A binder to this LAGLIDADG endonuclease from Bacillaceae has a mixed surface to satisfy: small aliphatic side chains on helices, beside loops where aromatic rings lie among charged groups. It has to cover the greasy parts without stranding a charge.

Target sequence: MITIERVSKVLNHFNIAFTENAVIGLLATWILEKSPRIENGYYSRNTKYGYSVNVDSLMNFLLNRGFTEKEIKEIISA

Starting nanobody (VHH): QVQLVESGGGLVQPGGSLRLSCAASGFPFSFSEMNWYRQVPGQGLEWVTSINIFGLTRYADSVKGRFTVSRDNPKSTVSLQMNSLKPEDTGVYYCMAEYVLVSGEDHWGQGTQVTVSS

Folding the sequences together gives this model.
Amino acid sequence: MITIERVSKVLNHFNIAFTENAVIGLLATWILEKSPRIENGYYSRNTKYGYSVNVDSLMNFLLNRGFTEKEIKEIISA
Amino acid sequence: QVQLVESGGGLVQPGGSLRLSCAASGFPFSFSEMNWYRQVPGQGLEWVTSINIFGLTRYADSVKGRFTVSRDNPKSTVSLQMNSLKPEDTGVYYCMAEYVLVSGEDHWGQGTQVTVSS
Repeated sequence: MITIERVSKVLNHFNIAFTENAVIGLLATWILEKSPRIENGYYSRNTKYGYSVNVDSLMNFLLNRGFTEKEIKEIISA
Repeated sequence: QVQLVESGGGLVQPGGSLRLSCAASGFPFSFSEMNWYRQVPGQGLEWVTSINIFGLTRYADSVKGRFTVSRDNPKSTVSLQMNSLKPEDTGVYYCMAEYVLVSGEDHWGQGTQVTVSS
């Protein structure tokens, strides 16, 4: 899982998006996926800070824009 | 004040159909992701379906092909068409709103009972 704040910094690094509100827009349109409020098909209110972003969806989003898995992982993990 | 009111529940035989409706007010409905959950007493809230601000939909495996969610933004309503109902679909159905522009609380309706029984 990765925070909206951290995602905004990652996307800024790749010159895609520059604000947390831009990340929220990507989540609202399902271009990025939220970390689930659903565990094994059941609702779970297990977020300590509001929304978290699904890391695999962020990876797929960046791969589809032509970045390599290696460079994406280096930025996500830094 | 945020208000979500479900309706359309009832008693139906297996194989029957029901259409649930959720009337929304007090928030920017067109910018909210809308969700249906269901609950059997003593269990958690089971996710059924979601519809995003563009009208894209997702379904739990247990209801795919039988249930259809839709939204009418001018009327601030979300609907759930339930076909080929099974006893396992019995429960209280809640609609829930997630705001796209504000991270925070989910807002829940009070629920409508669906009973599928011979």

Numbering runs sequentially along each chain, not by an antibody scheme. All structures and binding effects here were computed, and none was checked at the bench.

## Round 1: CDR2 and position 104

The S50T/I51F/R58I/G104V variant was predicted to be a far weaker binder than the starting design. In CDR2, Ser50 and Arg58 had rested against target Trp30, with Arg58 also pairing with target Glu33, while Ile51 and CDR3's Gly104 only grazed the target. The variant could not be placed reliably. Isoleucine cannot form that salt bridge, which may have contributed.

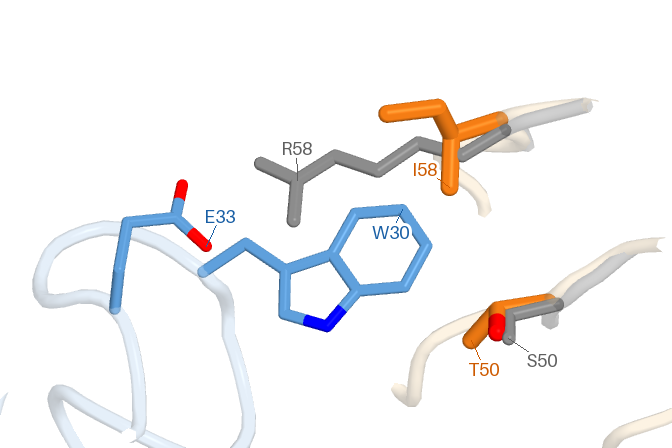
R58I and S50T overlaid on the earlier pose by target Trp30 and Glu33, with old side chains gray, new ones orange and target residues blue. The close-ups each come from a single predicted structure, whose polar contacts are dashed; a bond that most other predictions lack is treated as absent in the text.

## Round 2: Ile51 and CDR3

Carrying I51F/E98K/S103T/E105D, the nanobody was expected to bind much worse than the starting design. No trustworthy pose emerged. CDR3's Glu98 had paired with target Lys34 and Arg37, so a lysine there plausibly met repulsion. Ser103 had leaned on target Tyr51, and Glu105 had no lasting contact.

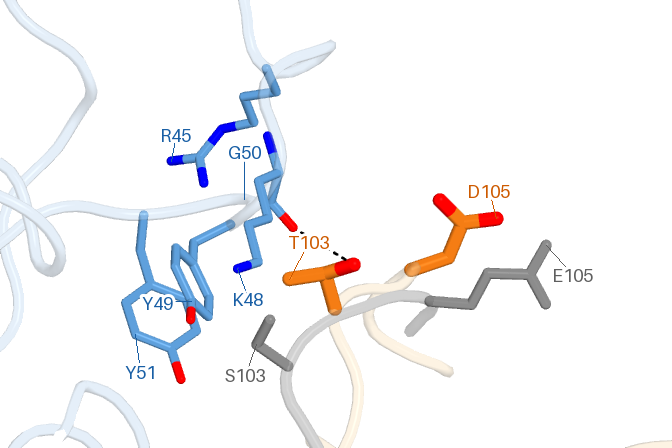
S103T and E105D near target Arg45, Lys48, Tyr49, Gly50 and Tyr51.

## Round 3: Positions 52 and 105

After N52D/E105H, the modelled hold on the target was far looser than at the start. CDR2's Asn52 had sat against target Trp30, and the variant's placement was uncertain. With Glu105 outside the interface, I suspect the cost of putting a carboxylate against an indole.

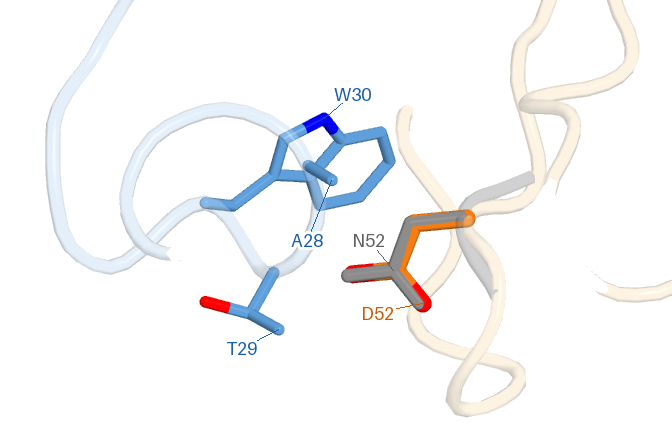
N52D overlaid on the earlier pose near target Ala28, Thr29 and Trp30.

## Round 4: CDR2 and Tyr99

With I51L/N52I/L56M/Y99K, predicted binding got worse. Asn52 and Leu56 had both lined target Trp30, while CDR3's Tyr99 had no regular partner. Their replacements gave no dependable complex, so simply offering the indole more hydrophobic neighbours did not appear sufficient.

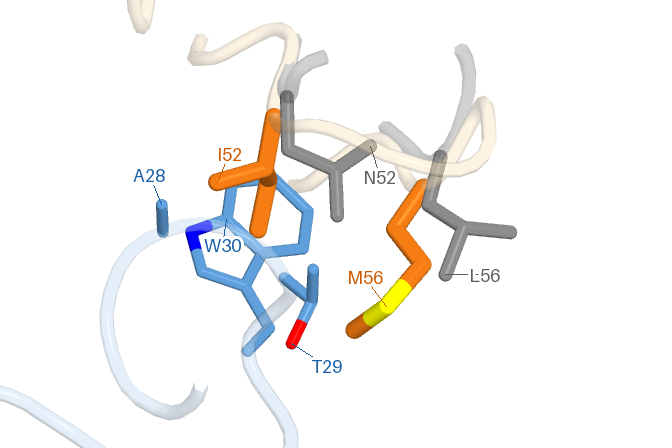
N52I and L56M overlaid on the earlier pose near target Ala28, Thr29 and Trp30.

## Round 5: Positions 58 and 99

Against the starting design, R58Y/Y99T was a weaker binder by prediction. Its pose was unresolved. Tyrosine could in principle stack on target Trp30, but it lacks the charge with which Arg58 engaged target Glu33.

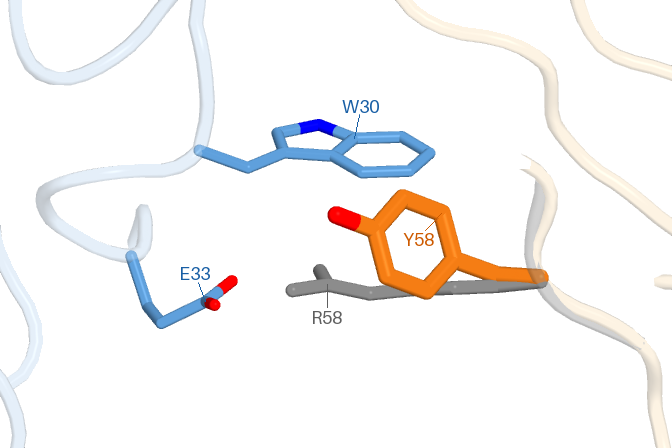
R58Y overlaid on the earlier pose beside target Trp30 and Glu33.

## Round 6: Positions 51 and 57

Carrying I51P/T57L, the nanobody was computed to bind worse than the starting design. Both original CDR2 residues had only brushed target Trp30, and no convincing pose was found, so contacts explain little. Proline may have distorted the strand supporting the loop.

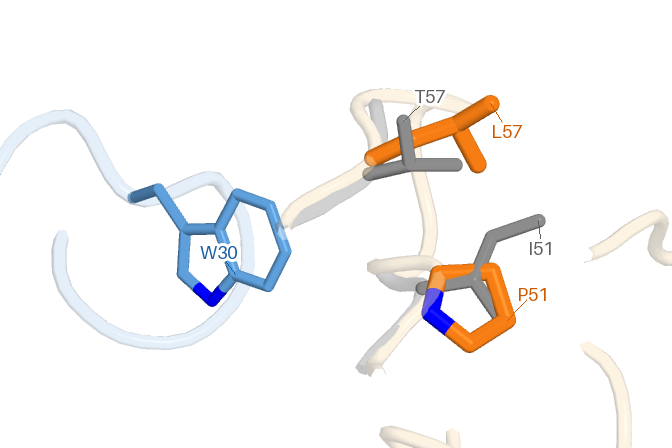
T57L and I51P overlaid on the earlier pose near target Trp30.

## Round 7: Three CDR3 positions

After E98T/V100Y/S103G, the predicted grip was about as tight as at the start, and the swaps were not kept. Val100 had reached only target Ala28, whereas Tyr100 spread over Ile24, Leu27, Ala28, Lys34 and Tyr51. Thr98 gave up glutamate's salt bridges and met target Tyr51, which position 103 no longer leaned on. Gains and losses may have cancelled.

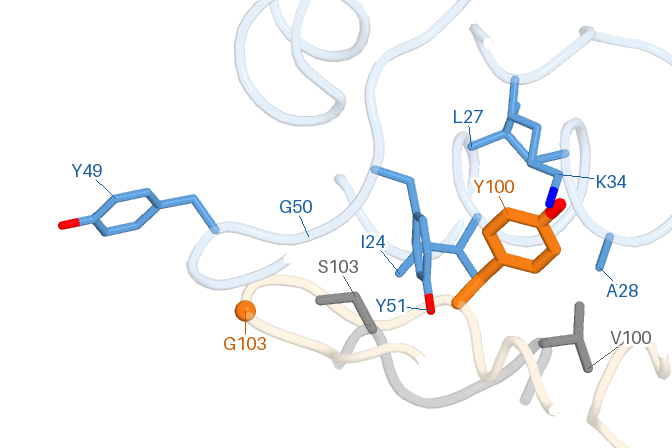
V100Y and S103G with target Ile24, Leu27, Ala28, Lys34 and Tyr51.

## Round 8: Positions 56, 100 and 104

With L56T/V100Y/G104I, predicted binding got better, making this the best design so far. Tyr100 again extended from target Ala28 to Ile24 and Leu27. Ile104 settled against target Tyr51, which glycine had scarcely reached, and Thr56 kept leucine's contact with target Trp30. Burying more nonpolar surface under CDR3 is the likely explanation, though no swap was isolated.

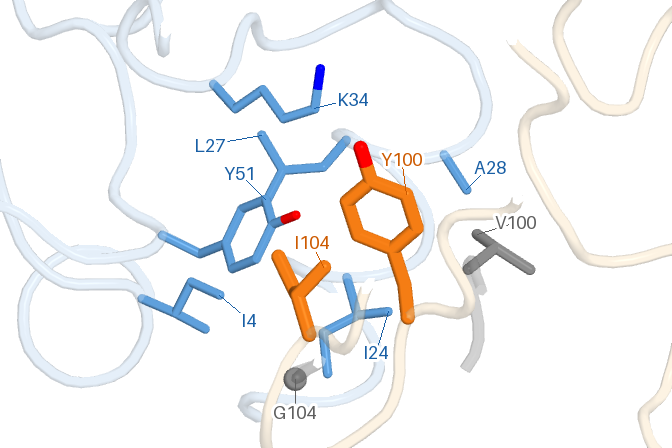
V100Y and G104I among target Ile4, Ile24, Leu27, Ala28, Lys34 and Tyr51.

## Round 9: Positions 54 and 101

The F54L/L101S variant was predicted to be a stronger binder than the round 8 design and replaced it. In CDR2, Leu54 lay against target Thr29 as phenylalanine had. In CDR3, Ser101 skimmed target Ile24 as leucine had. These unchanged contacts do not explain the gain.

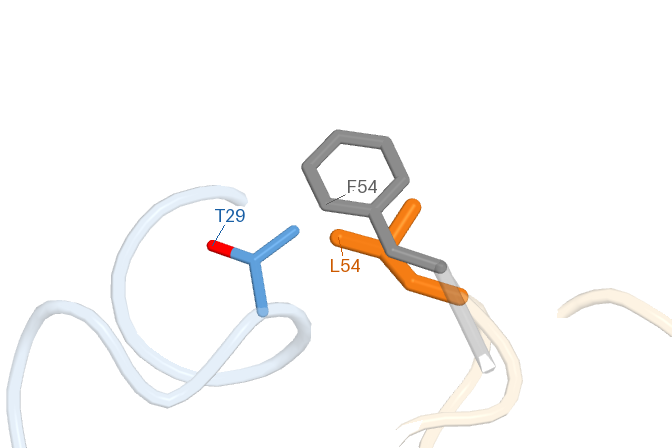
F54L beside target Thr29.

## Round 10: Positions 98 and 103

Carrying E98T/S103G, the nanobody was expected to bind like the best design so far, which stayed in place. Position 98 traded its salt bridges to target Lys34 and Arg37 for a slight touch on Tyr51, and Gly103 just reached target Ile24. Binder Asp106 and Trp108 gained packing, while framework Glu46 and Trp47 lost contacts. Glu98's ion pairs therefore looked dispensable.

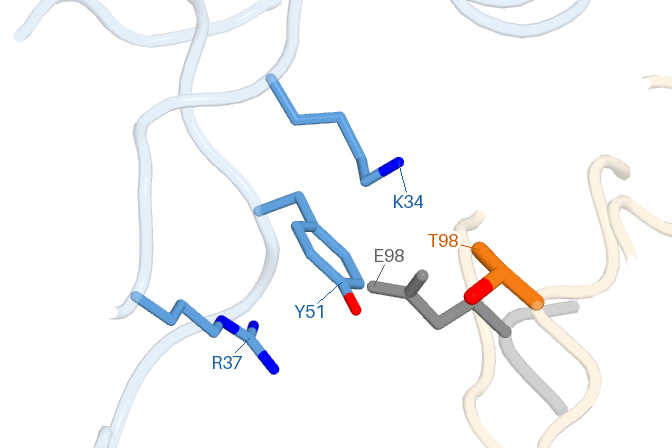
E98T with target Lys34, Arg37 and Tyr51.

## Round 11: Positions 52 and 57

After N52D/T57A, the modelled hold was far looser than that of the best design so far. Asn52 had touched target Trp30 and hydrogen-bonded to the Thr29 backbone, while Thr57 was peripheral. No reliable pose remained. Aspartate lacks the amide's hydrogen-bond donor, and this second large drop added to the suspicion against it.

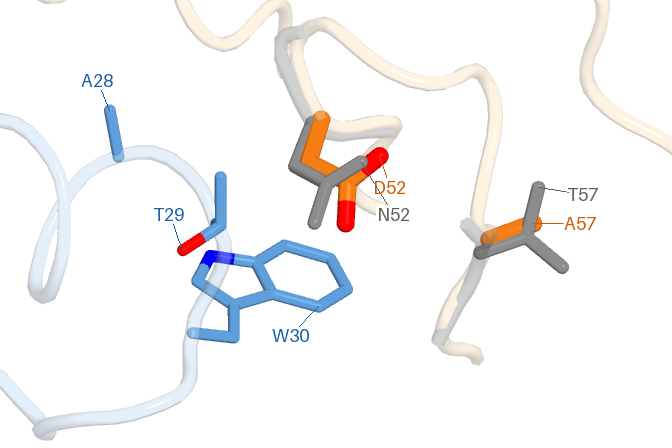
N52D and T57A overlaid on the earlier pose near target Ala28, Thr29 and Trp30.

## Round 12: Positions 33, 51 and 106

With E33D/I51E/D106K, predicted binding got much worse. CDR1's Glu33 had hydrogen-bonded to target Trp30 and paired with Lys34, and CDR3's Asp106 had engaged target Arg37 and Tyr43. The variant's position was uncertain. Shortening one acid, reversing the other's charge or charging the probably inward-facing position 51 could each have hurt.

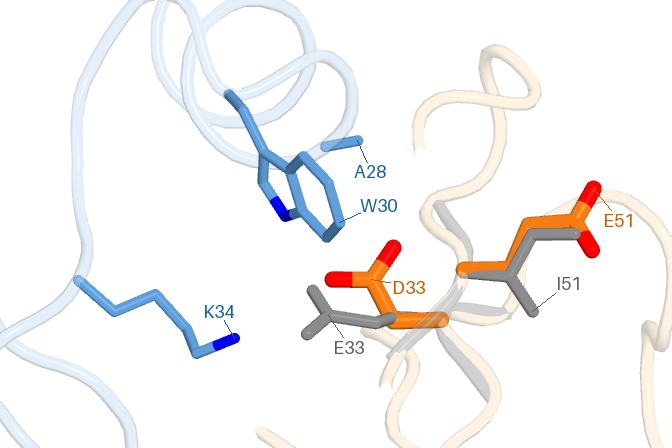
E33D and I51E overlaid on the earlier pose near target Ala28, Trp30 and Lys34.

## Round 13: CDR2 and position 100

Set against the best design so far, I51L/N52Y/R58F/Y100W was a weaker predicted binder. The pose shifted. Tyr52 moved to target Lys34 and Ser35, Phe58 moved to target Pro36, and binder Glu33 and Ser50 lost target Trp30, though binder Phe31 picked it up. Trp100 still covered the helical patch but lacked tyrosine's hydrogen bond to target Lys34. The bulkier CDR2 probably broke up the cradle around the indole.

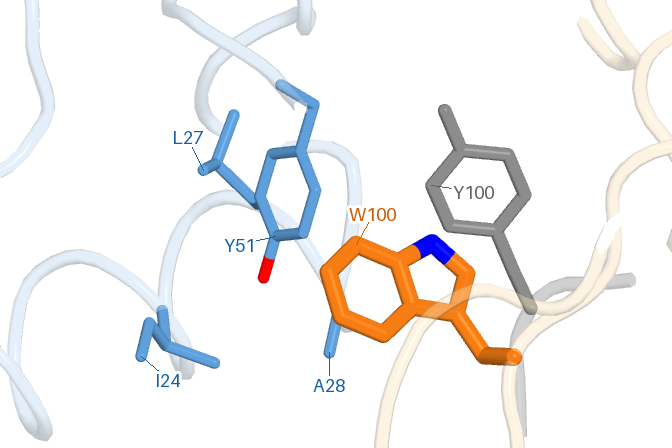
Y100W with target Ile24, Leu27, Ala28 and Tyr51, the old binder overlaid on the new pose.

## Round 14: Positions 98 and 99

Carrying E98T/Y99D, the nanobody was computed to bind better than the round 9 design and became the best design so far. Thr98 exchanged the salt bridges for packing on target Tyr51, which binder Asp106 also gained. Position 99 had no persistent contact before or after. Since E98T had brought no gain alongside S103G, Asp99 may have helped indirectly, perhaps by restoring negative charge near this basic region.

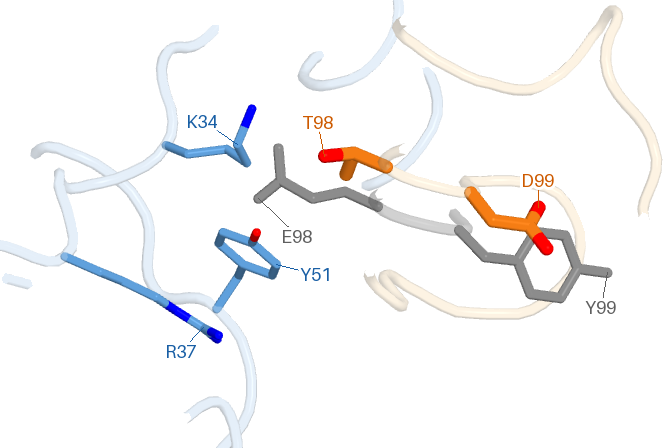
E98T and Y99D near target Lys34, Arg37 and Tyr51.

## Round 15: Positions across the CDRs

After E33A/R58K/S103G/D106Q, the predicted grip was far looser than in round 14. The complex could not be modelled with confidence. Alanine removed the groups with which binder Glu33 held target Trp30 and Lys34, lysine replaced Arg58's flat guanidinium, and glutamine neutralized Asp106, which had hydrogen-bonded to target Tyr43 and Tyr51. Ser103 had been marginal, so those three are likelier causes.

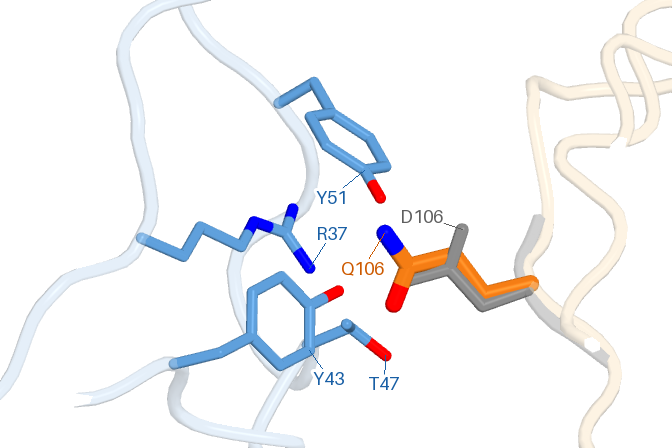
D106Q overlaid on the earlier pose near target Arg37, Tyr43, Thr47 and Tyr51.

## Round 16: CDR1 and CDR3

With S30T/F31N/V102Y/S103G, predicted binding got better than in round 14, and the swaps were kept. CDR1 positions 30 and 31 stayed off the target, Tyr102 lost valine's faint contacts with target Asn21 and Ile24, and position 103 still skimmed Ile24. Nothing in these contacts accounts for the improvement.

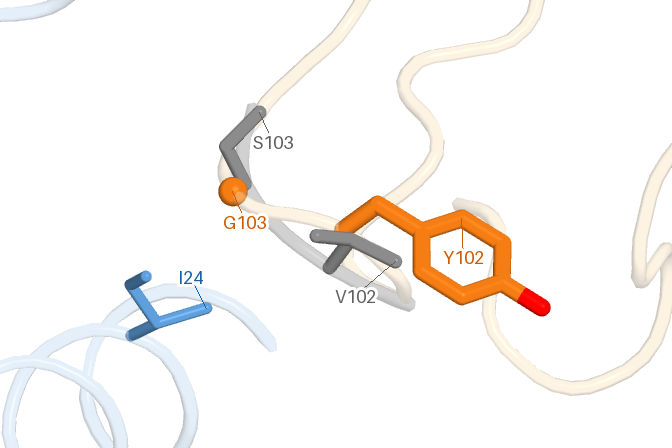
V102Y and S103G near target Ile24.

## What the predictions favor

The round 16 design was best overall, with far better predicted binding than the start and a confidently modelled interface. It combined the swaps from rounds 8, 9, 14 and 16.

Final sequence: QVQLVESGGGLVQPGGSLRLSCAASGFPFTNSEMNWYRQVPGQGLEWVTSINILGTTRYADSVKGRFTVSRDNPKSTVSLQMNSLKPEDTGVYYCMATDYSYGIEDHWGQGTQVTVSS

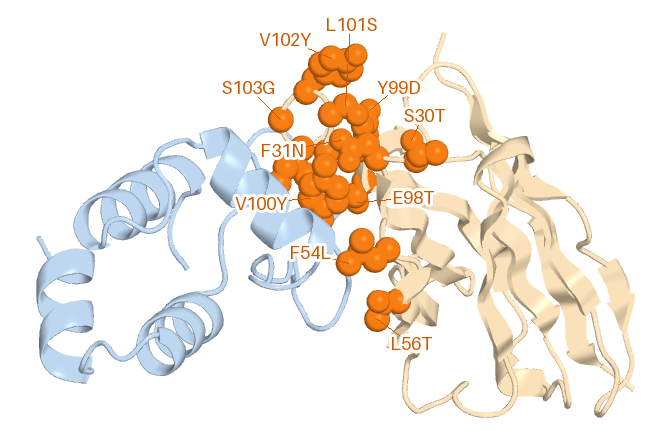
The final complex, with the target pale blue, the binder pale orange and side chains changed from the start as orange spheres.

Around target Trp30, the predictions favored compact Ser50, Asn52 and Thr56, flanked by binder Glu33 and Arg58, which paired with target Lys34 and Glu33 respectively. Aliphatic Ile53 and Leu54 suited target Thr29.

In CDR3, they favored tyrosine at 100 over target Ile24, Leu27 and Ala28, with a hydroxyl for Lys34, and hydrophobic Ile104 against target Ile4, Ile24 and Tyr51. Small Thr98 suited target Tyr51, and acidic Asp106 served Arg37, Tyr43 and Tyr51. Framework Tyr37, Leu45 and Trp108 supplied nonpolar packing around target Tyr43.

The predictions argued against aspartate or bulk at 52, lysine at 98 or 106, and replacing binder Glu33, Ile51 or Arg58. Every swap came with others, so these preferences remain inferences.